The target was a flavodoxin-like domain-containing protein from Planctomycetota.

Target sequence: MKTGVIVLAHGSKVKSGNEGLFKVAEMLRAMGKWDMVDPCFLQLAQPRFTDVVKNTVEKGVKRIVVMPLLLFSGNHVIKDIPDEIEGEKKKYPEVEFFYASSLGADERIAQIAADRIDEAMNY

Starting nanobody, numbered sequentially along the chain: QVQLQESGGGLVQPGGSLRLSCAASGSVSDINTMGWYRQPPGKQREWVATISSGGYTAYADSVKGRFAISRDNAKNTVYLQMNDLKPEDTAVYYCNAYAGFTESWGQGTQVTVSS

Computed backbone of the complex, before any changes:
């Protein structure tokens, strides 16, 4: 059974605010663990969540994991994304949708922050 | 407002190539993602490819390896190089751009791949 990963952000009108999602999606794809890995946005940037779901389903994927690239569980994680997923479930009842947790508090996140702190001091 | 104008469509044999261009004008300083959609005969418009302002790309699986999206930010122009064209690629191709909160569409350019 093929598994597709959709890496999702809300979208930003600020140009630089959207670049990270594309880059992380490329990194996840390079791991080679899933049959498809694609980025998408809920709004304000392309590709849209609904466009990418359609593309994934048309490739014959029956299992979709939605991965919110968000640090914490704000309104997007709790309401907006689940609402969008419910809409797609009704549209594609033959597809299993899984909703991954946000990144959250993790030692690897703290290490990234430590690296950024050191970089700011020119280490 | 951003205005988008496509060009480069035409008639081509299967296996051939075309290069589409889309020039943006108007309030172009806010342009974020640009991309291409297509509408095959009798079907709904579908996403084809996207390019971010920093040059990151995403493609519909049906065109991966055959199509290449690129952009010239100085000219506010996005390109779609279409190689190994197939009859199923026949469609009107639409340019799309986000600028600030606004999504803009071009008028479309016809691509016909005859078998």
């Amino acid at each position: 059974m093929k598994t597709g990963v959709i890496v999702l952000a809300h979208g930003s009108k600020v140009k630089s605010g959207n670049e990270g999602l594309f880059k992380v999606a490329e990194m996840l794809r390079a791991m080679g663990k899933w049959d498809m890995v694609d980025p998408c946005f809920l709004q304000l940037a392309q590709p849209r969540f609904t466009d990418v779901v359609k593309n994934t389903v048309e490739k014959g994927v029956k299992r979709i994991v939605v991965m919110p690239l968000l640090l914490f569980s704000g309104n997007h994680v709790i309401k907006d994304i689940p609402d969008e997923i419910e809409g797609e479930k009704k549209k594609y009842p033959e597809v299993e949708f899984f909703y991954a947790s946000s990144l959250g508090a993790d030692e690897r996140i703290a290490q990234i922050a430590a690296d950024r702190i050191d970089e700011a001091m020119n280490y | 407002q951003v205005q988008l104008q496509e060009s480069g469509g035409g008639l081509v044999q299967p296996g051939g190539s075309l290069r589409l261009s889309c020039a943006a004008s108007g309030s172009v300083s806010d342009i974020n993602t640009m991309g291409w959609y297509r509408q095959p005969p009798g079907k709904q418009r579908e996403w084809v490819a996207t390019i971010s302002s920093g040059g990151y790309t995403a493609y519909a699986d049906s065109v991966k390896g055959r199509f290449a999206i690129s952009r010239d930010n100085a000219k506010n122009t996005v390109y779609l190089q279409m190689n190994d064209l197939k009859p199923e690629d026949t469609a009107v191709y639409y340019c799309n751009a986000y600028a600030g909160f606004t999504e803009s569409w071009g008028q479309g350019t016809q691509v016909t791949v005859s078998s």

Every structure and binding outcome below came from computation rather than experiment.

The Tyr56Arg mutant was predicted to bind far more weakly than the starting design, the first running best. In the binder's CDR2, Tyr56 had packed against target Phe22, Lys23 and Glu26, whereas the mutant had no reliable pose. A positive charge may have suited this partly hydrophobic patch beside a lysine poorly.

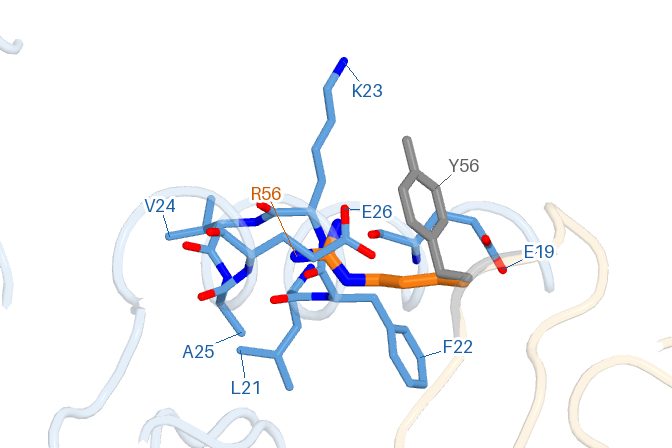
Tyr56Arg overlaid on the earlier pose near target Phe22, Lys23 and Glu26, with the old side chain gray, the new one orange and target residues blue. Dashes in these pictures mark polar contacts in a single prediction; some don't hold up in repeat predictions, and the text doesn't count them.

The binding prediction for Thr50Phe was a large loss. Thr50, in CDR2, had rested on target Gln46 and Pro47. The mutant could not be placed with confidence, suggesting too little room for a phenyl ring.

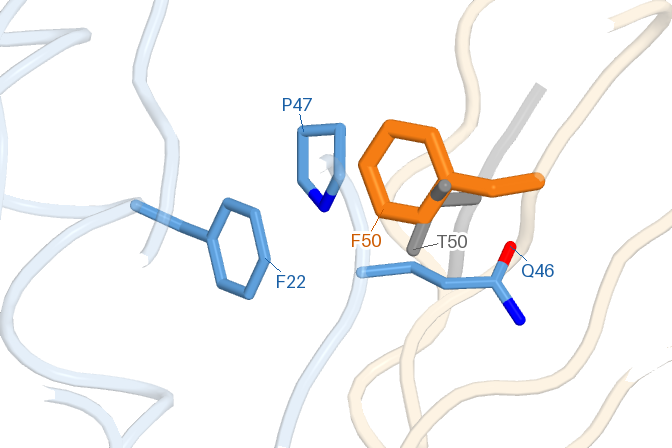
Thr50Phe with target Phe22, Gln46 and Pro47.

Ile31Val/Gly100Glu was expected to leave binding about as tight as in the running best, and was not kept. Before and after, CDR1 position 31 only grazed target Lys15, and CDR3 position 100 only grazed target Lys13 and Leu44. The new glutamate formed no salt bridge.

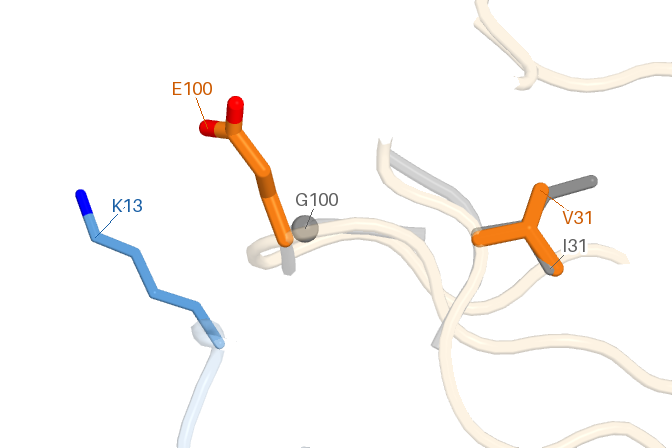
Ile31Val/Gly100Glu with target Lys13.

The modelled interface of Asn96Leu was far worse than that of the running best. Asn96, in CDR3, had made only marginal contact with target Gln46, yet the mutant lacked a dependable pose. So slight a contact did not explain the loss.

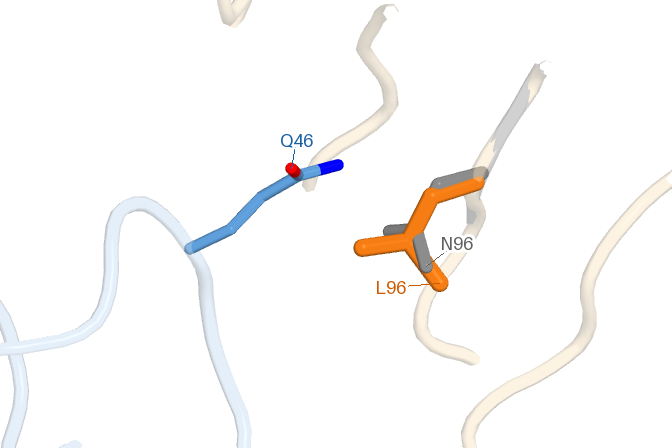
Asn96Leu with target Gln46.

Ile31Glu/Tyr98Gln was predicted to bind much more weakly than the running best, and its placement was uncertain. Ile31 had been peripheral, but Tyr98 in CDR3 had packed on target Leu44, Ala45 and Gln46 and hydrogen-bonded to Arg48. Losing the ring was a plausible cause, although the two substitutions could not be separated.

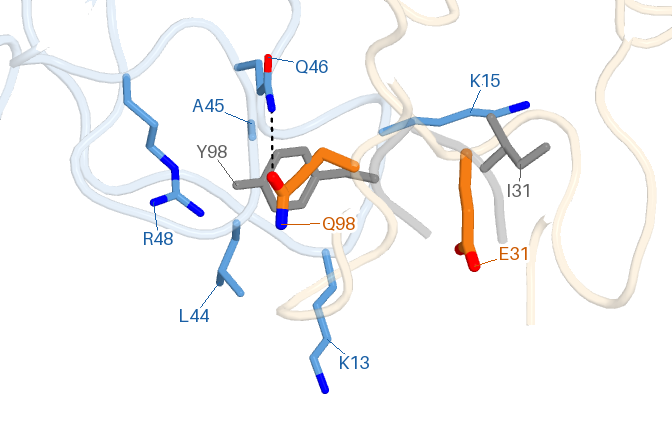
Ile31Glu/Tyr98Gln with target Lys13, Lys15, Leu44, Ala45, Gln46 and Arg48.

For Gly100Arg, the prediction was essentially no change, and the running best stood. Where glycine had hardly met the target, arginine brought a positive charge close to target Lys13. Any repulsion appeared minor, perhaps because this edge of the interface was open to solvent.

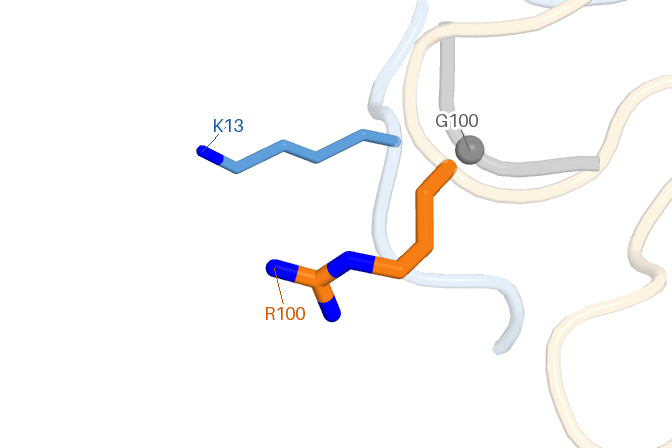
Gly100Arg with target Lys13.

Tyr98Glu was expected to make the nanobody a looser binder than the running best. No credible pose emerged. Glutamate could in principle pair with target Arg48, but it probably could not replace the ring's packing along target Leu44, Ala45 and Gln46.

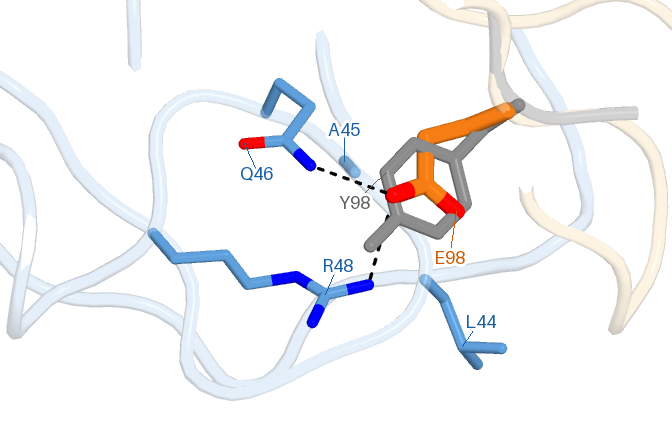
Tyr98Glu with target Leu44, Ala45, Gln46 and Arg48.

Asn32Tyr gave a computed interface far poorer than that of the running best. Asn32, in CDR1, had packed against target Lys15, and the mutant had no well-defined binding mode. Tyrosine was probably too large for the space beside this target loop.

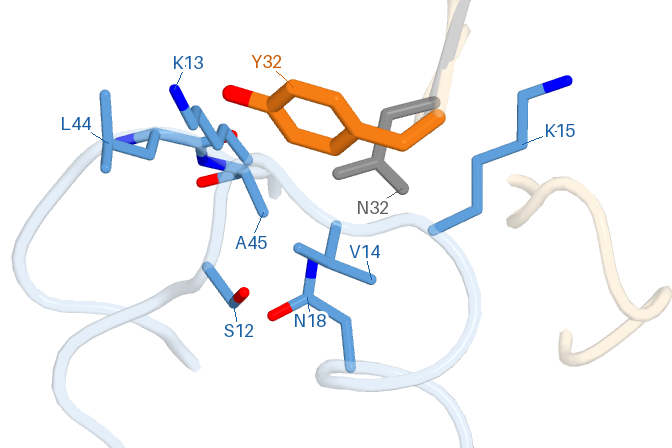
Asn32Tyr overlaid on the earlier pose near target Lys13, Val14, Lys15 and Asn18.

Tyr56Ile and the running best were predicted to bind about equally, so tyrosine stayed. Isoleucine preserved the packing on target Phe22, Lys23 and Glu26, and binder Thr50 gained contact with Phe22. Together with the arginine result, this suggested that position 56 needed hydrophobic bulk, aromatic or not.

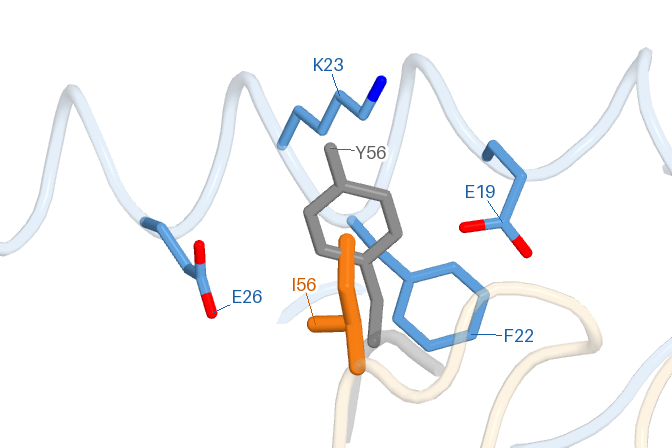
Tyr56Ile with target Phe22, Lys23 and Glu26.

The prediction for Ser29Pro/Ser52Gly was a large loss of binding, with no trustworthy pose. The backbone of Ser29 in CDR1 had hydrogen-bonded to target Lys15, while Ser52 in CDR2 had hydrogen-bonded to target Glu19 and packed on Phe22. Proline restricts the backbone and glycine removes the hydroxyl, so either could have been responsible.

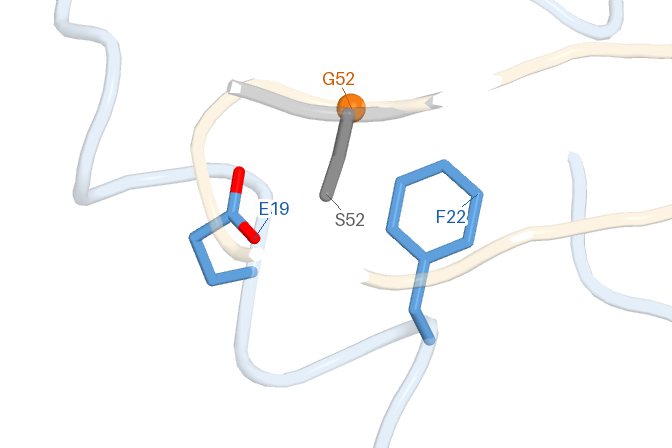
Ser52Gly overlaid on the earlier pose near target Glu19 and Phe22.

Asn32Asp was expected to make the nanobody a tighter binder and became the running best. Aspartate kept the packing on target Lys15 and added hydrogen bonds to Asn18 and the Ser16 backbone. Binder Ser53 exchanged its packing on Lys15 for a hydrogen bond to Ser16. A short carboxylate is a good hydrogen-bond acceptor, which apparently outweighed the like charge of nearby target Glu19.

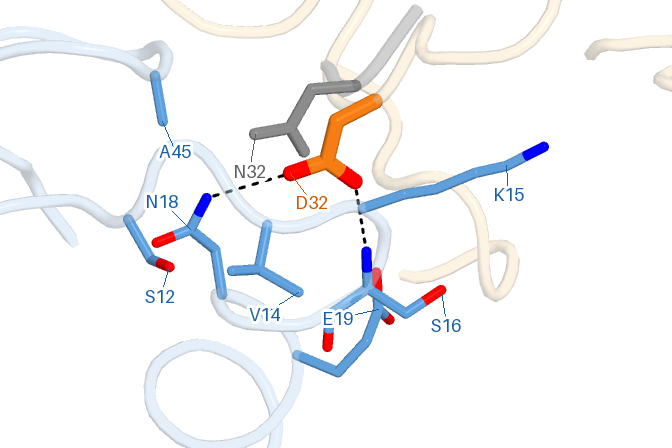
Asn32Asp with target Lys15, Ser16, Asn18 and Glu19.

The modelled interface of Ser52Asn/Asn96Leu was much worse than that of the running best, and no pose was convincing. Ser52 had engaged target Glu19 and Phe22, and in this background Asn96 had hydrogen-bonded to target Gln46 through both backbone and side chain. Leucine cannot make the latter bond and had already been unfavorable alone, so the effect of Ser52Asn remained unknown.

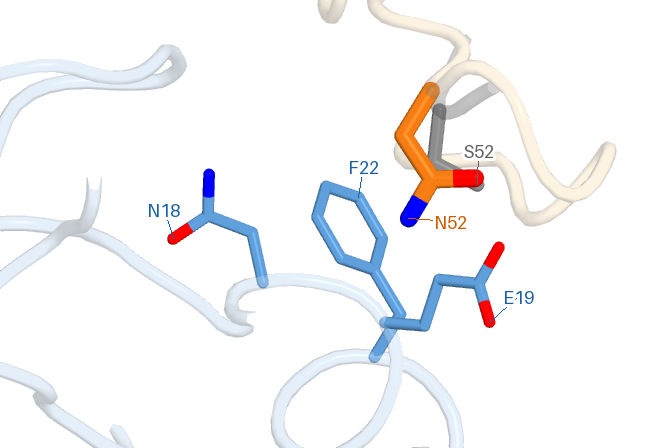
Ser52Asn with target Asn18, Glu19 and Phe22.

Gly35Asn was predicted to bind far more weakly than the running best. Gly35, in CDR1, had only brushed target Gln46, and the mutant could not be positioned reliably. An added side chain may have crowded the interface or the binder itself, but the contacts did not establish this.

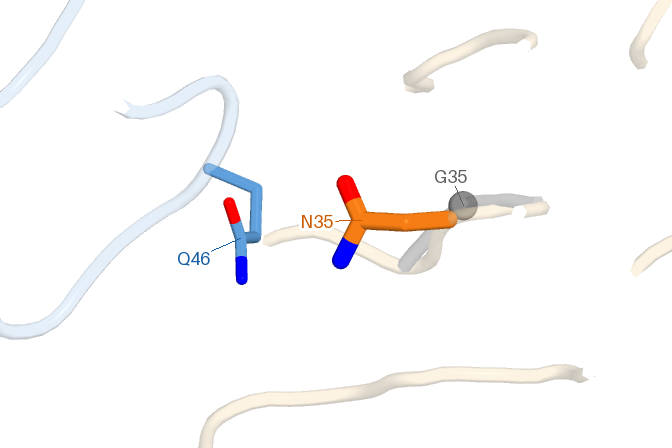
Gly35Asn with target Gln46.

For Gly100Leu, the predicted result was a loss. Like glycine, leucine scarcely reached target Lys13 and Leu44. Binder Ala58 gained packing on target Pro39, but binder Asp32 and Ser53 both lost their hydrogen bonds to target Ser16. Since arginine had been tolerated here earlier, those lost bonds were a likelier explanation than size alone.

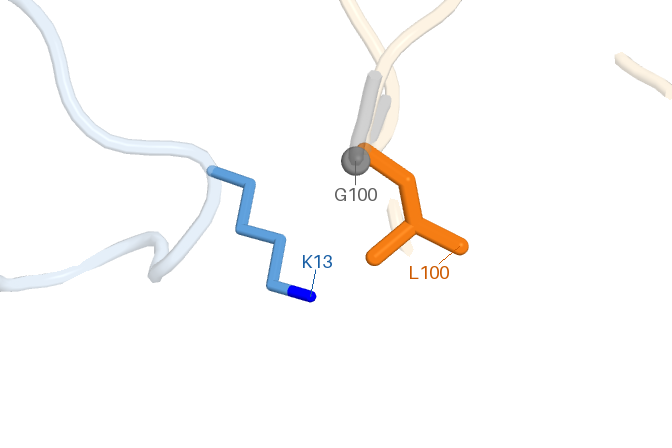
Gly100Leu with target Lys13.

Ser53Asp was expected to tighten binding, and it joined Asn32Asp in the running best. Ser53, in CDR2, had hydrogen-bonded to target Ser16 and Glu19. Aspartate gave up the side-chain bond to Glu19 but kept the backbone one and the bond to Ser16, while packing on target Lys15 and forming a salt bridge with it. The backbone of binder Ile31 also gained a hydrogen bond to Lys15. Charge pairing with this lysine probably drove the gain.

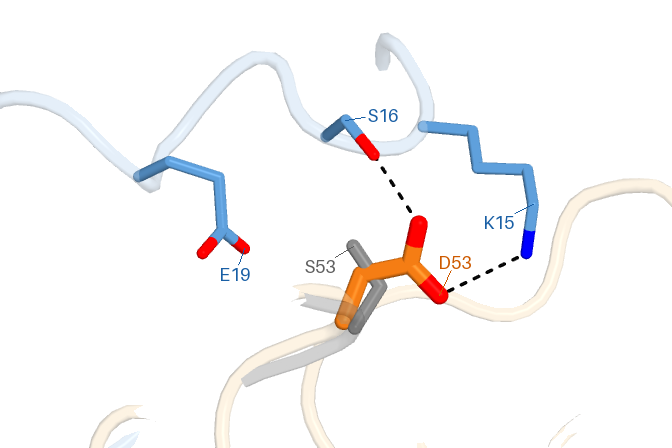
Ser53Asp with target Lys15, Ser16 and Glu19.

The computed interface of Asp32Glu was far worse than that of the running best. Glutamate retained the contacts with target Lys15 and Ser16, added packing on Val14 and a bond to the Lys15 backbone, and remained near Glu19. However, it lost the hydrogen bond to target Asn18. With charge unchanged, the extra methylene had probably spoiled a close geometric fit.

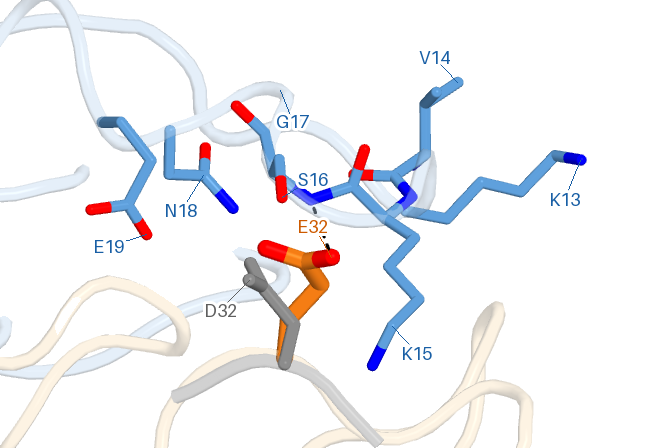
Asp32Glu with target Val14, Lys15, Ser16, Asn18 and Glu19.

Ala58Tyr/Phe101Lys was predicted to bind more tightly than the running best and replaced it. In CDR2, Ala58 had made no consistent contact, whereas tyrosine packed on target Phe22 and Pro39 and hydrogen-bonded to Glu26. In CDR3, Phe101 had packed on target Lys13 and Leu44, and lysine retained only the Lys13 contact. The tyrosine's new contacts offered a plausible explanation, but neither substitution was tested alone.

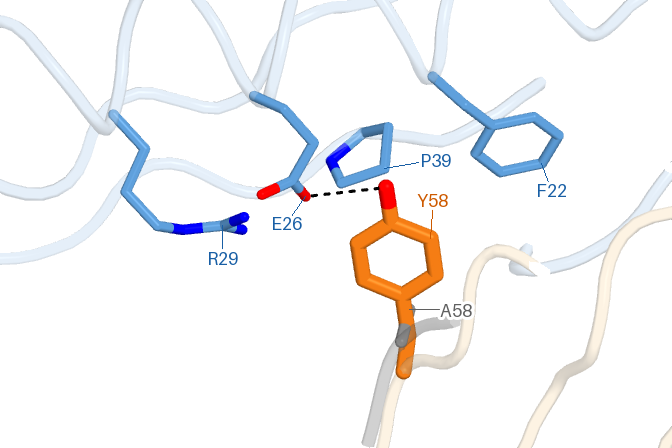
Ala58Tyr with target Phe22, Glu26, Arg29 and Pro39.

The binding prediction for Thr33Ser was a loss. Serine at this CDR1 position kept the hydrogen bond to the backbone of target Gln46 and packed on that residue, but lost threonine's packing on target Phe22. Binder Ser29 and Tyr56 gained contacts with target Lys15 and Glu19, respectively, while binder Asp32 and Asp53 lost their bonds to target Ser16. The threonine methyl may therefore have helped hold the loops in register.

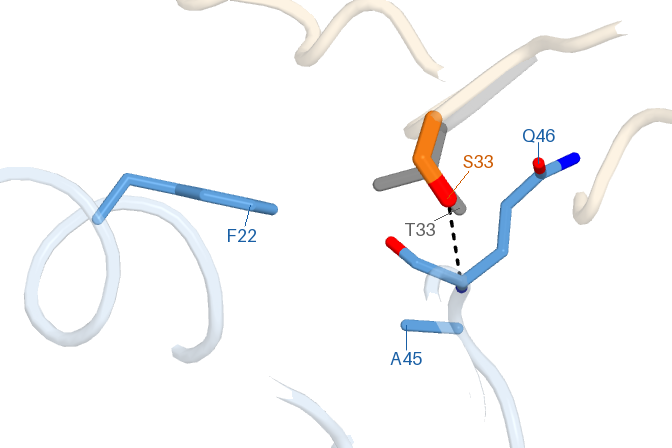
Thr33Ser with target Phe22, Ala45 and Gln46.

The best design overall carried Asn32Asp/Ser53Asp/Ala58Tyr/Phe101Lys. It had a confidently modelled interface and was predicted to bind far better than the starting nanobody.

Final sequence: QVQLQESGGGLVQPGGSLRLSCAASGSVSDIDTMGWYRQPPGKQREWVATISDGGYTYYADSVKGRFAISRDNAKNTVYLQMNDLKPEDTAVYYCNAYAGKTESWGQGTQVTVSS

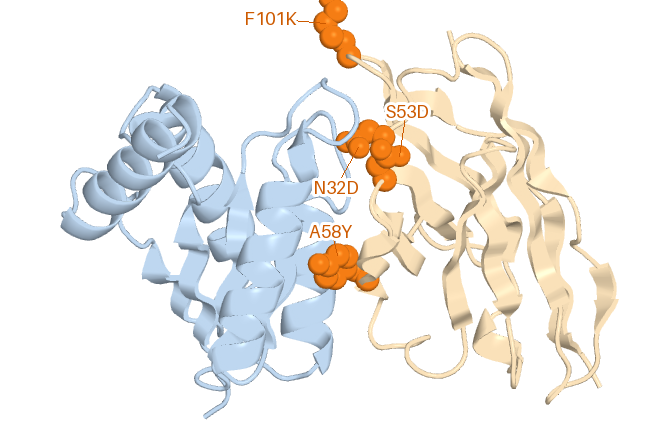
The whole final complex, with the target pale blue, the binder pale orange and side chains that differ from the start as orange spheres.

The predictions favored short acidic side chains at binder positions 32 and 53, facing target Lys15, Ser16 and Asn18. Around target Phe22, they favored threonine at 33 and tyrosine or isoleucine at 56, and supported tyrosine at 58 as part of a double substitution. Along target Leu44 to Arg48, they favored retaining Thr50, Asn96 and Tyr98. Binder Ser52 bonded to target Glu19 but was never varied alone. In the framework, untested Tyr37, Trp47 and Asp61 together engaged target Pro47, Asp51, Asn55 and Lys59.

The predictions disfavored larger side chains at binder positions 32, 35 and 50, serine at 33, arginine at 56, leucine at 96 or 100, and glutamate at 98. Both plain losses that could be traced in the contacts broke the hydrogen bonds to target Ser16, suggesting that a binder should preserve its fit to that loop.